Client: My target is a bacterial DUF1844 domain-containing protein: MEENLFIFVVSFFTEWGWQVLGKVPNPLTGKTEKNLVLARRVIDILGMLQQKTQNNLTKDEERVISAAIAELQLNYVDEAKKERISKEGGISDNEQKESSEKTE

My starting binder is a nanobody: EVQLVESGGGVVQPGGSLRLSCAASGFTFSYFSMYWYRQAAGIERELIASILLFNITGYVDSVKGRFTISRDNSENTMYLQMNSLRAEDTGLYYCARLSSYGRSSSSDNIDDYYYWGQGTLVTVSS

In silico complex, binder last:
């Protein structure tokens, strides 16, 4: 076997996912940028690939795509939460922080 | 368990050459892209070269034309051929593979997104 196109596609989207989550640099340029709209799209694409390949993957292939989706999704949720709070302005973030600290 | 072991570092004069190796184990090597990072004293690790599946390669500008990344999937080994070495190439060189496993929380630290080797020291001095 000279190639594994499934692993290549998963690896490409996984790294792109990390890039647009701002966690790793672009492997061709070395620069880091964040784009959560694209991050959501990358995760959705991997999920679609997993669904359409169900029962058609080796054990290693299934482990790779399942782990990629789980880790990207975890990081997406955390980053999306941070950005939503910042986008609503400092009032929501400040009010939430003050309430939590004062009740403790 | 994923293990990456770098070797081939040493002391060379400016203009010299070194060849680094990264021996991989604990995973199906041919299924993953591999990366070389370097770290100079007091600076964060920087990506310098990448090799994706089907030998698609990338380099940052500072090493382009002087360094060549390659891999041998039958030997589970990645290489970095470094030519025309300069003093600014001095540092620890790490091989890396993306971590796609087992994290329970997000991080802003690049170190958390890869499996890393121990590093091999390259010193370029006259």
């Amino acid at each position: 076997m000279e190639e594994n196109l499934f692993i290549f596609v998963v690896s490409f989207f996984t790294e792109w996912g990390w890039q647009v989550l701002g966690k790793v640099p672009n492997p061709l340029t070395g620069k880091t940028e964040k784009n959560l709209v694209l991050a959501r799209r990358v995760i959705d694409i991997l999920g679609m690939l997993q669904q359409k390949t169900q029962n058609n993957l080796t054990k290693d292939e299934e482990r790779v795509i399942s782990a990629a989706i789980a880790e990207l999704q975890l990081n997406y949720v955390d980053e999306a939460k941070k950005e939503r709070i910042s986008k609503e302005g400092g009032i929501s973030d400040n009010e939430q922080k003050e309430s939590s600290e004062k009740t403790e | 368990e994923v293990q990456l072991v770098e070797s081939g570092g040493g002391v060379v004069q400016p203009g010299g050459s070194l060849r680094l190796s990264c021996a991989a184990s604990g995973f199906t090597f041919s299924y993953f892209s591999m990366y070389w990072y370097r770290q100079a004293a007091g600076i964060e690790r920087e990506l310098i070269a990448s090799i994706l599946l089907f030998n698609i390669t990338g380099y940052v500008d500072s090493v382009k034309g002087r360094f060549t990344i390659s891999r041998d999937n039958s030997e589970n080994t990645m290489y970095l051929q470094m030519n025309s070495l300069r003093a600014e190439d001095t540092g620890l060189y790490y091989c890396a593979r993306l971590s796609s496993y087992g994290r329970s929380s997000s991080s802003d630290n690049i170190d958390d997104y890869y499996y890393w080797g121990q590093g091999t020291l390259v010193t370029v001095s006259s």

How does it sit on the target?

Consultant: All structures and binding effects here are computed, not measured. Numbering runs sequentially along each chain, without an antibody scheme.

The binder's CDR1 rests Y31 against target N4 and I7, while its Y35 hydrogen-bonds to target E15. In CDR2, L53 and F54 cover target F8, and binder S50 bonds to the backbone of P27 in a target loop. In CDR3, Y113 lies against target W18, K23 and V24, and binder D108 forms a salt bridge with target K23.

Client: Take that as the template, replacing it whenever a step improves on it. Evaluate the binder mutations T28R, S50V and Y113D: better binder, worse binder, or equivalent?

Consultant: A far worse binder, by prediction. No reliable pose emerges, so only the old contacts offer clues. Y113D replaces a ring that packs against target W18, K23 and V24 and bonds to N75 with a short, charged group. S50V removes the hydroxyl that can bond to target P27, while binder T28 has no lasting contact to lose. Either loss could matter.

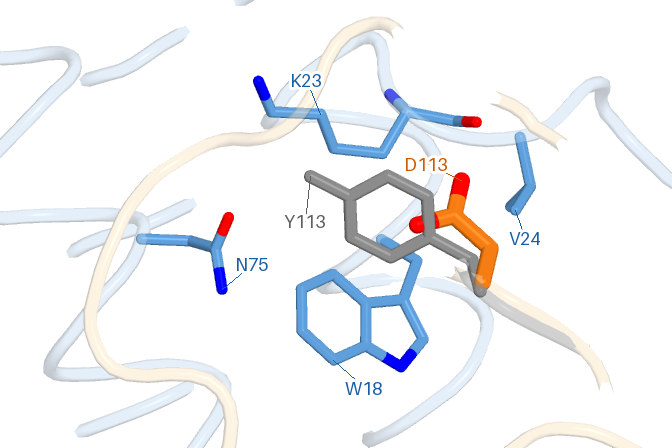
Y113D overlaid on the template pose near target W18, K23, V24 and N75, with the old side chain gray, the new one orange and target residues blue. Here and below, any dashes link polar atoms that lie close in one sampled model; the discussion ignores those that don't recur across predictions.

Client: Would you expect L52T, F54S and S104D to destabilise the complex?

Consultant: Yes, it is predicted to be greatly destabilised, with no dependable placement. In the template, L52 has no steady partner and S104 only grazes target L74, whereas binder F54 packs against target F8. Losing that aromatic contact is the likeliest cause, though it is not isolated.

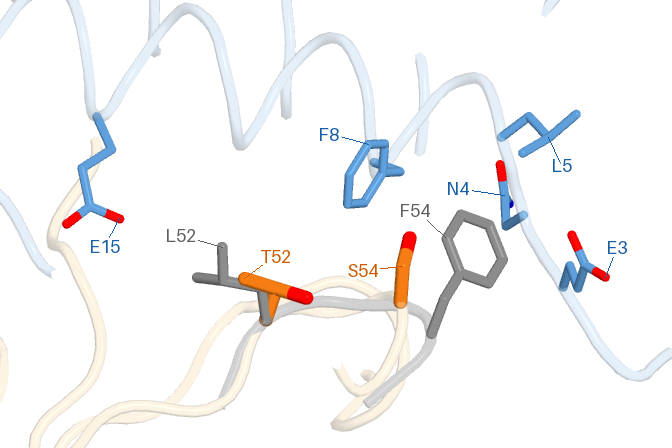
F54S and L52T overlaid on the template pose near target E3, N4, L5, F8 and E15.

Client: Is it true, as my colleague thinks, that the G58M, Y59M, I110D variant binds more poorly than the template?

Consultant: Yes, the prediction agrees, and the new pose is uncertain. Binder G58 and Y59 skim the target loop around L28, and binder I110 rests on target P25. Methionine may crowd the space glycine leaves, or aspartate may suit the nonpolar proline poorly.

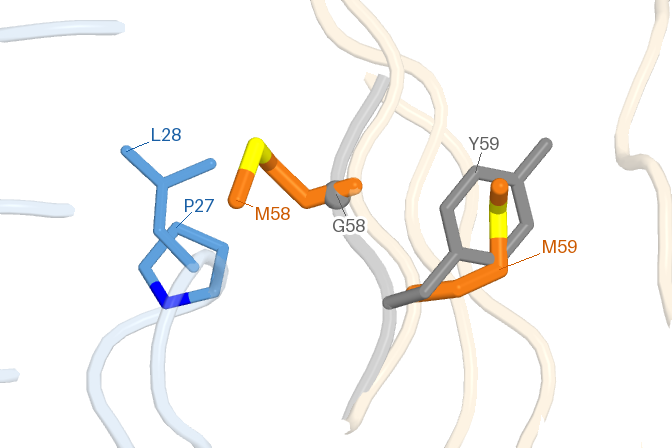
G58M and Y59M overlaid on the template pose near target P27 and L28.

Client: I'm worried L53N, R103P and S104T might wreck binding. Should I be?

Consultant: No, predicted binding is about the same, so the template stays. Binder N53 lies against target F8 as leucine does. The binder's positions 103 and 104 only brush the target before and after, so there is probably little to lose.

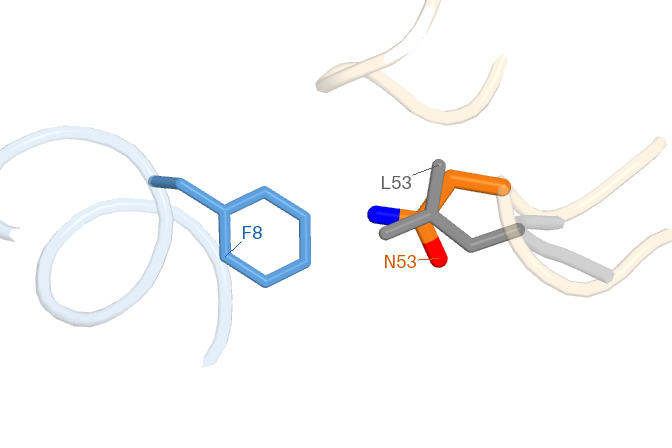
L53N beside target F8, with the template overlaid on the new pose.

Client: Classify the effect of L53Q, Y101S and I110V on binding as increased, decreased, or unchanged.

Consultant: Increased, in the prediction, and all three enter the template. Binder Q53 keeps the packing against target F8. I110V shifts its contact from target P25 to V24, another nonpolar partner, while Y101S gives up a backbone hydrogen bond to target E71. These contacts do not clearly explain the gain.

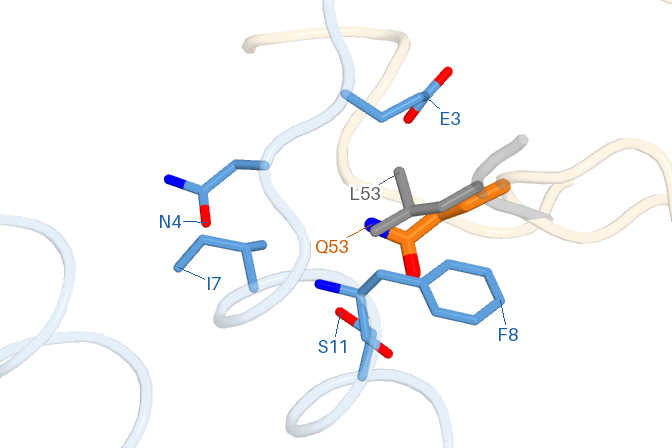
L53Q among target E3, N4, I7, F8 and S11.

Client: If Y35H, G102N and Y113L went into the binder, would the complex be more or less stable?

Consultant: About equally stable as modelled, so none is kept. The mutations respectively lose hydrogen bonds to target E15, E71 and N75, while the backbone of binder S107 gains one to target N75. Binder L113 still packs against target W18, K23 and V24, suggesting that nonpolar bulk there matters more than the hydroxyl.

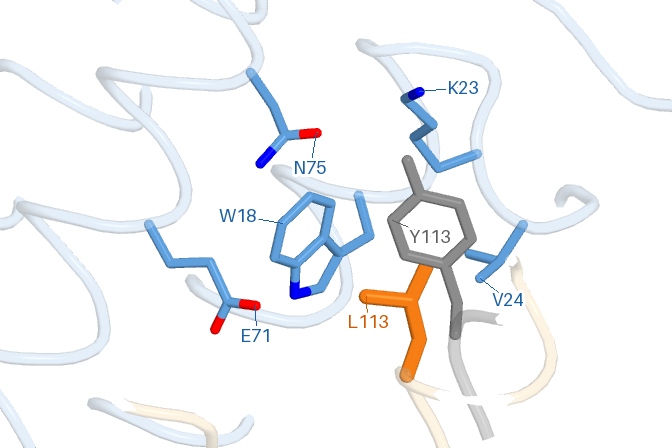
Y113L with target W18, K23, V24, E71 and N75.

Client: Evaluate S30L, S50M and F54K: better, worse, or equivalent?

Consultant: Predicted to be far worse, without a trustworthy pose. Template F54 lies against target E3, L5 and F8, and a charged lysine probably replaces that ring poorly. S50M could also crowd target P27, while binder S30 has no regular contact to lose.

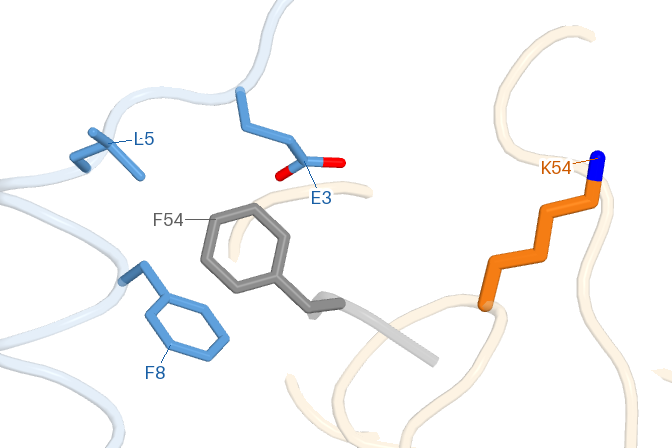
F54K overlaid on the template pose near target E3, L5 and F8.

Client: Would you expect Y31L to destabilise the complex?

Consultant: No, it is predicted to be much more stable, and L31 joins the template. As a lone mutation, it earns the credit. Tyrosine packs against target N4 and I7, with a backbone hydrogen bond to target S11. Leucine gives up that bond but packs against target E3, N4, I7 and F8. Binder F32 also settles onto target S11, and binder Q53 gains a bond to the backbone of target F12. The smaller, branched side chain seems to let both loops fit this helix more closely.

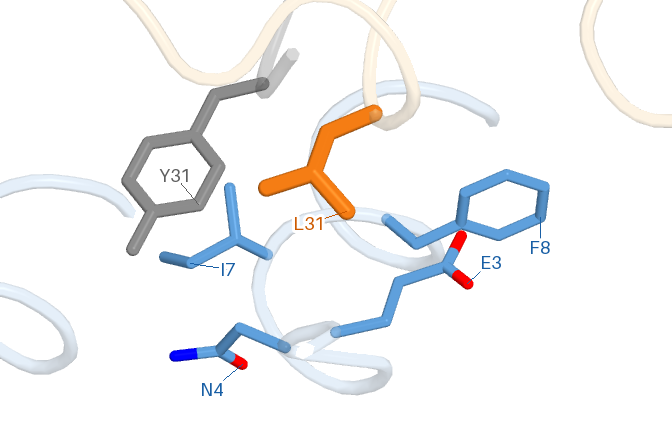
Y31L among target E3, N4, I7 and F8.

Client: My colleague thinks S30F, L98V and S99T together weaken binding. Is that true?

Consultant: Yes, predicted binding is weaker. S30F trades glancing contact with target E3 and F8 for packing against target M1, a chain end that may be too mobile to help. Binder V98 still meets target E15, and binder T99 grazes target W18 as serine does. The cause remains unclear.

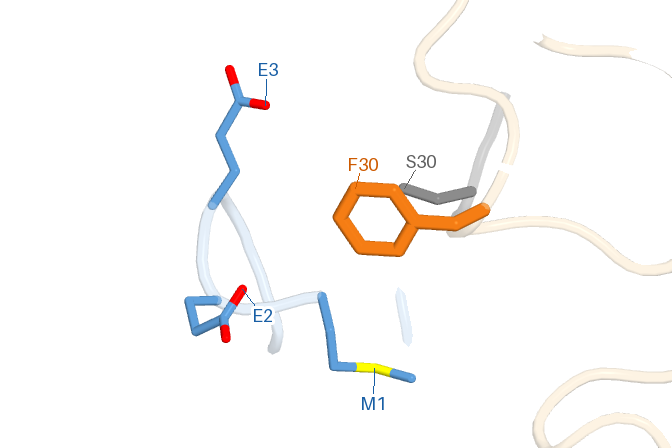
S30F near target M1, E2 and E3.

Client: Should I worry that L31Q, L52V and S104G might wreck binding?

Consultant: Binding is predicted to worsen, yes. Binder Q31 only skims the target's E3, N4, I7 and F8, where leucine packs. Binder Q53 loses its bonds to the target backbone, and binder S106 swaps a bond to target D78 for one to K23. L52V retains contact with target P27, and S104G stays peripheral, so I suspect the polar glutamine at binder position 31.

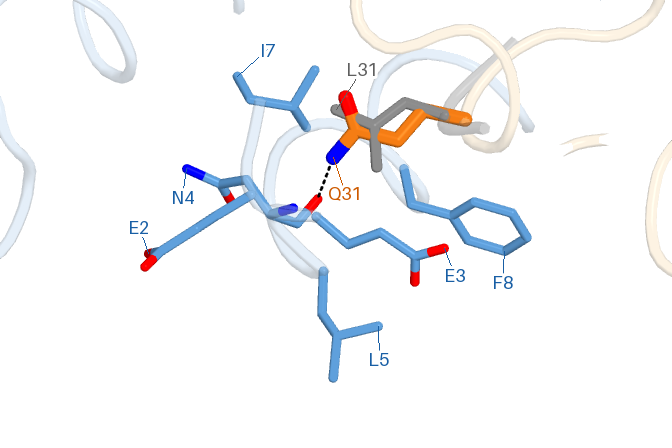
L31Q with target E2, E3, N4, L5, I7 and F8.

Client: Classify binding with L31Y, T57A and R103P: increased, decreased, or unchanged?

Consultant: Sharply decreased, by prediction. Binder Y31 packs against target E3, N4 and F8 and bonds to N4's backbone, but loses its packing against target I7. Binder Q53 again loses its bonds to target F8 and F12. The binder's positions 57 and 103 make only light contact either way, which points toward the returning tyrosine.

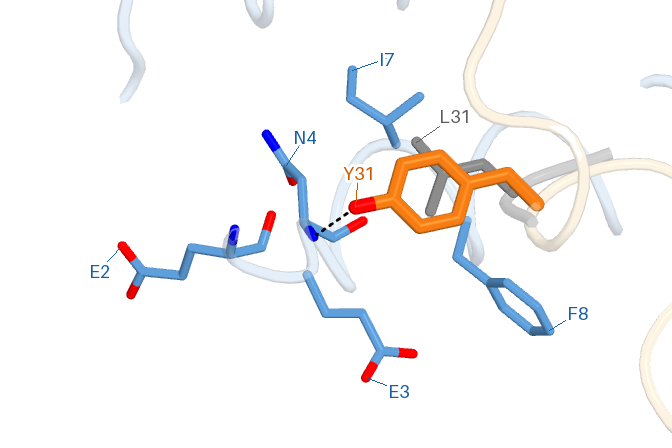
L31Y with target E2, E3, N4, I7 and F8.

Client: If L31Y, Q53N and S101L went in, would the complex be more or less stable?

Consultant: Much less stable, as computed. Binder Y31 regains its backbone bond to target S11 but stops packing against target E3 and F8, and binder F32 lifts off target S11. The shorter binder N53 holds target F8 but no longer reaches F12. S101L leaves a faint contact with target E71 unchanged. Tyrosine again seems to spoil the fit, though asparagine may contribute.

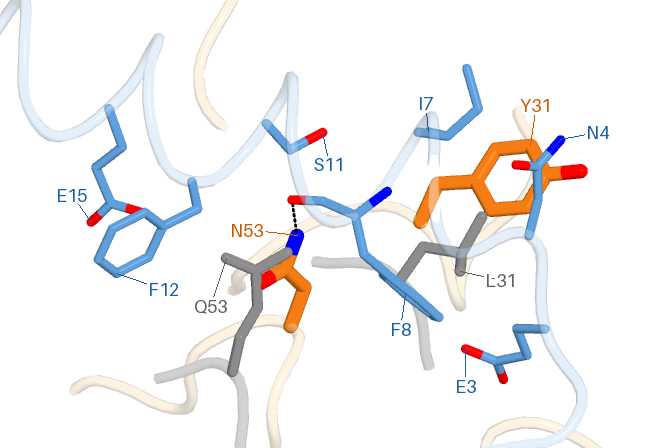
L31Y and Q53N with target E3, N4, I7, F8, S11, F12 and E15.

Client: Evaluate S50P, I56T and S99I: better, worse, or equivalent?

Consultant: A better binder, by prediction, and the new template. Binder P50 gives up serine's hydrogen bond but still packs against target P27. Binder T56 and L52 now rest on target L28, and binder I99 packs against target W18, which serine scarcely reaches. The added nonpolar contact plausibly outweighs the lost bond, though no single mutation can be credited.

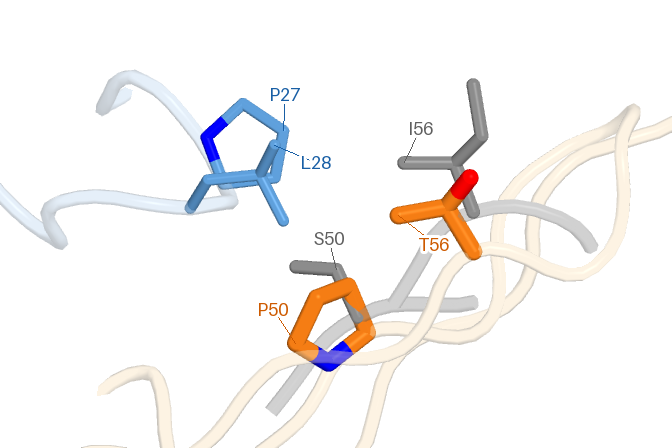
S50P and I56T beside target P27 and L28.

Client: Would you expect F54V, S104T and S107T to destabilise the complex?

Consultant: Yes, it is predicted to be less stable. Binder F54 spans target F8 and F12, whereas valine reaches only F8. Binder T104 still grazes target L74, and binder T107 keeps the backbone bond to target K23. That suggests binder position 54 needs size as well as hydrophobicity.

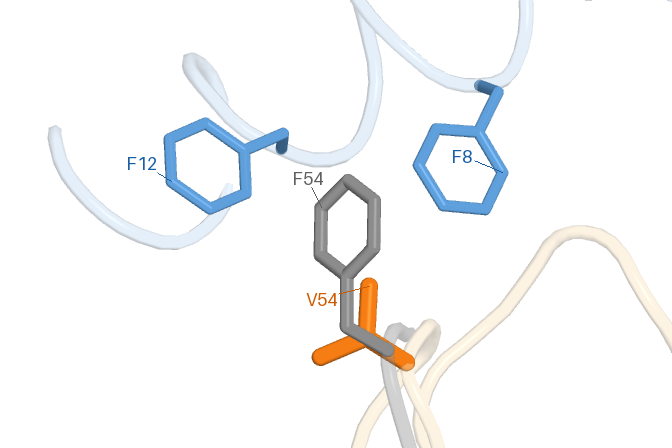
F54V beside target F8 and F12.

Client: Does the Q53L variant bind more poorly than the template, as my colleague thinks?

Consultant: No, predicted binding is comparable, and the template keeps Q53. Glutamine packs against target F8 and F12 and bonds to their backbone. Leucine cannot make those bonds but packs against target F8, S11 and F12, which apparently compensates.

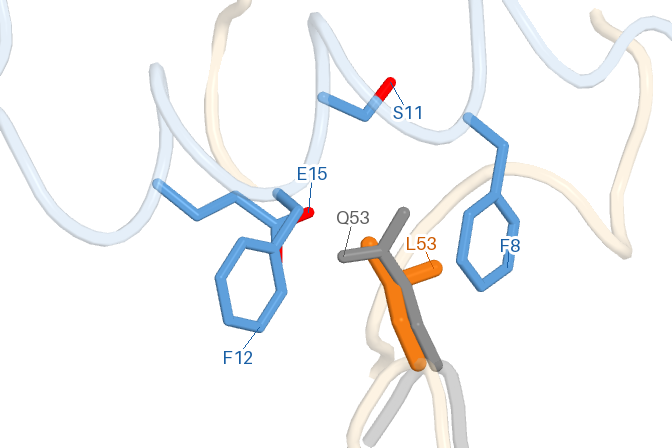
Q53L with target F8, S11, F12 and E15.

Client: I'm worried about T57V, D108I and V110Y. Should I be?

Consultant: Yes, binding is predicted to worsen greatly. Binder D108 forms salt bridges with target K23 and K82, despite the nearby negative charge of target E79. Isoleucine loses them and merely brushes target E71. V110Y moves from target V24 to N75, while binder I99 and S106 lose their hold on target W18 and D78, respectively. T57V stays marginal. The lost charge, the added bulk, or both probably displace CDR3.

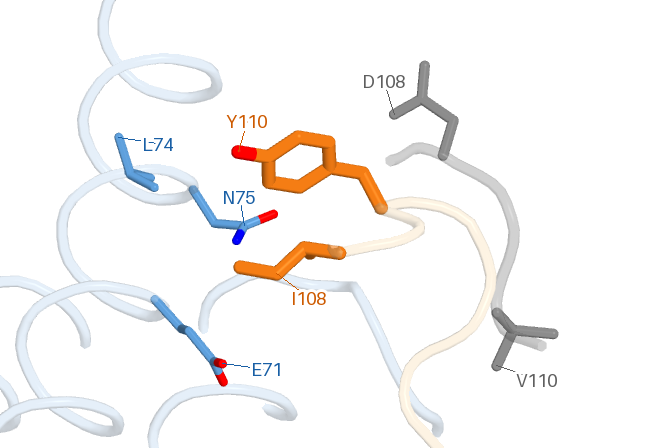
D108I and V110Y near target E71, L74 and N75, with the template overlaid on the new pose.

Client: Which design is best overall?

Consultant: The one carrying Y31L, S50P, L53Q, I56T, S99I, Y101S and I110V. It is predicted to bind far better than the start, with a confidently modelled interface: EVQLVESGGGVVQPGGSLRLSCAASGFTFSLFSMYWYRQAAGIERELIAPILQFNTTGYVDSVKGRFTISRDNSENTMYLQMNSLRAEDTGLYYCARLISSGRSSSSDNVDDYYYWGQGTLVTVSS

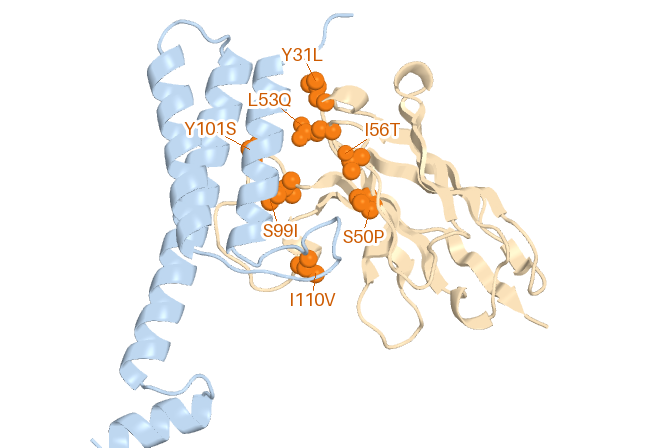
The final complex, with the target pale blue, the binder pale orange and side chains that differ from the start as orange spheres.

Client: What does this target want from a binder?

Consultant: The predictions favor well-fitted nonpolar packing on the target helix bearing I7, F8 and F12. Leucine at binder position 31 has the clearest support, ahead of tyrosine and probably glutamine. Binder position 54 seems to need its large ring, while 53 accepts glutamine or leucine.

Elsewhere the evidence comes from grouped mutations. It favors compact binder P50 and T56 against target P27 and L28, binder I99 against target W18, and binder V110 against target V24. Binder position 113 tolerates tyrosine or leucine, and a negative charge at binder 108 suits target K23 and K82.

On the binder, the predictions discourage shrinking or charging position 54, placing aspartate at 110 or 113, and removing the charge at 108 while enlarging 110. They also suggest that a hydrogen bond can be given up where close packing takes its place.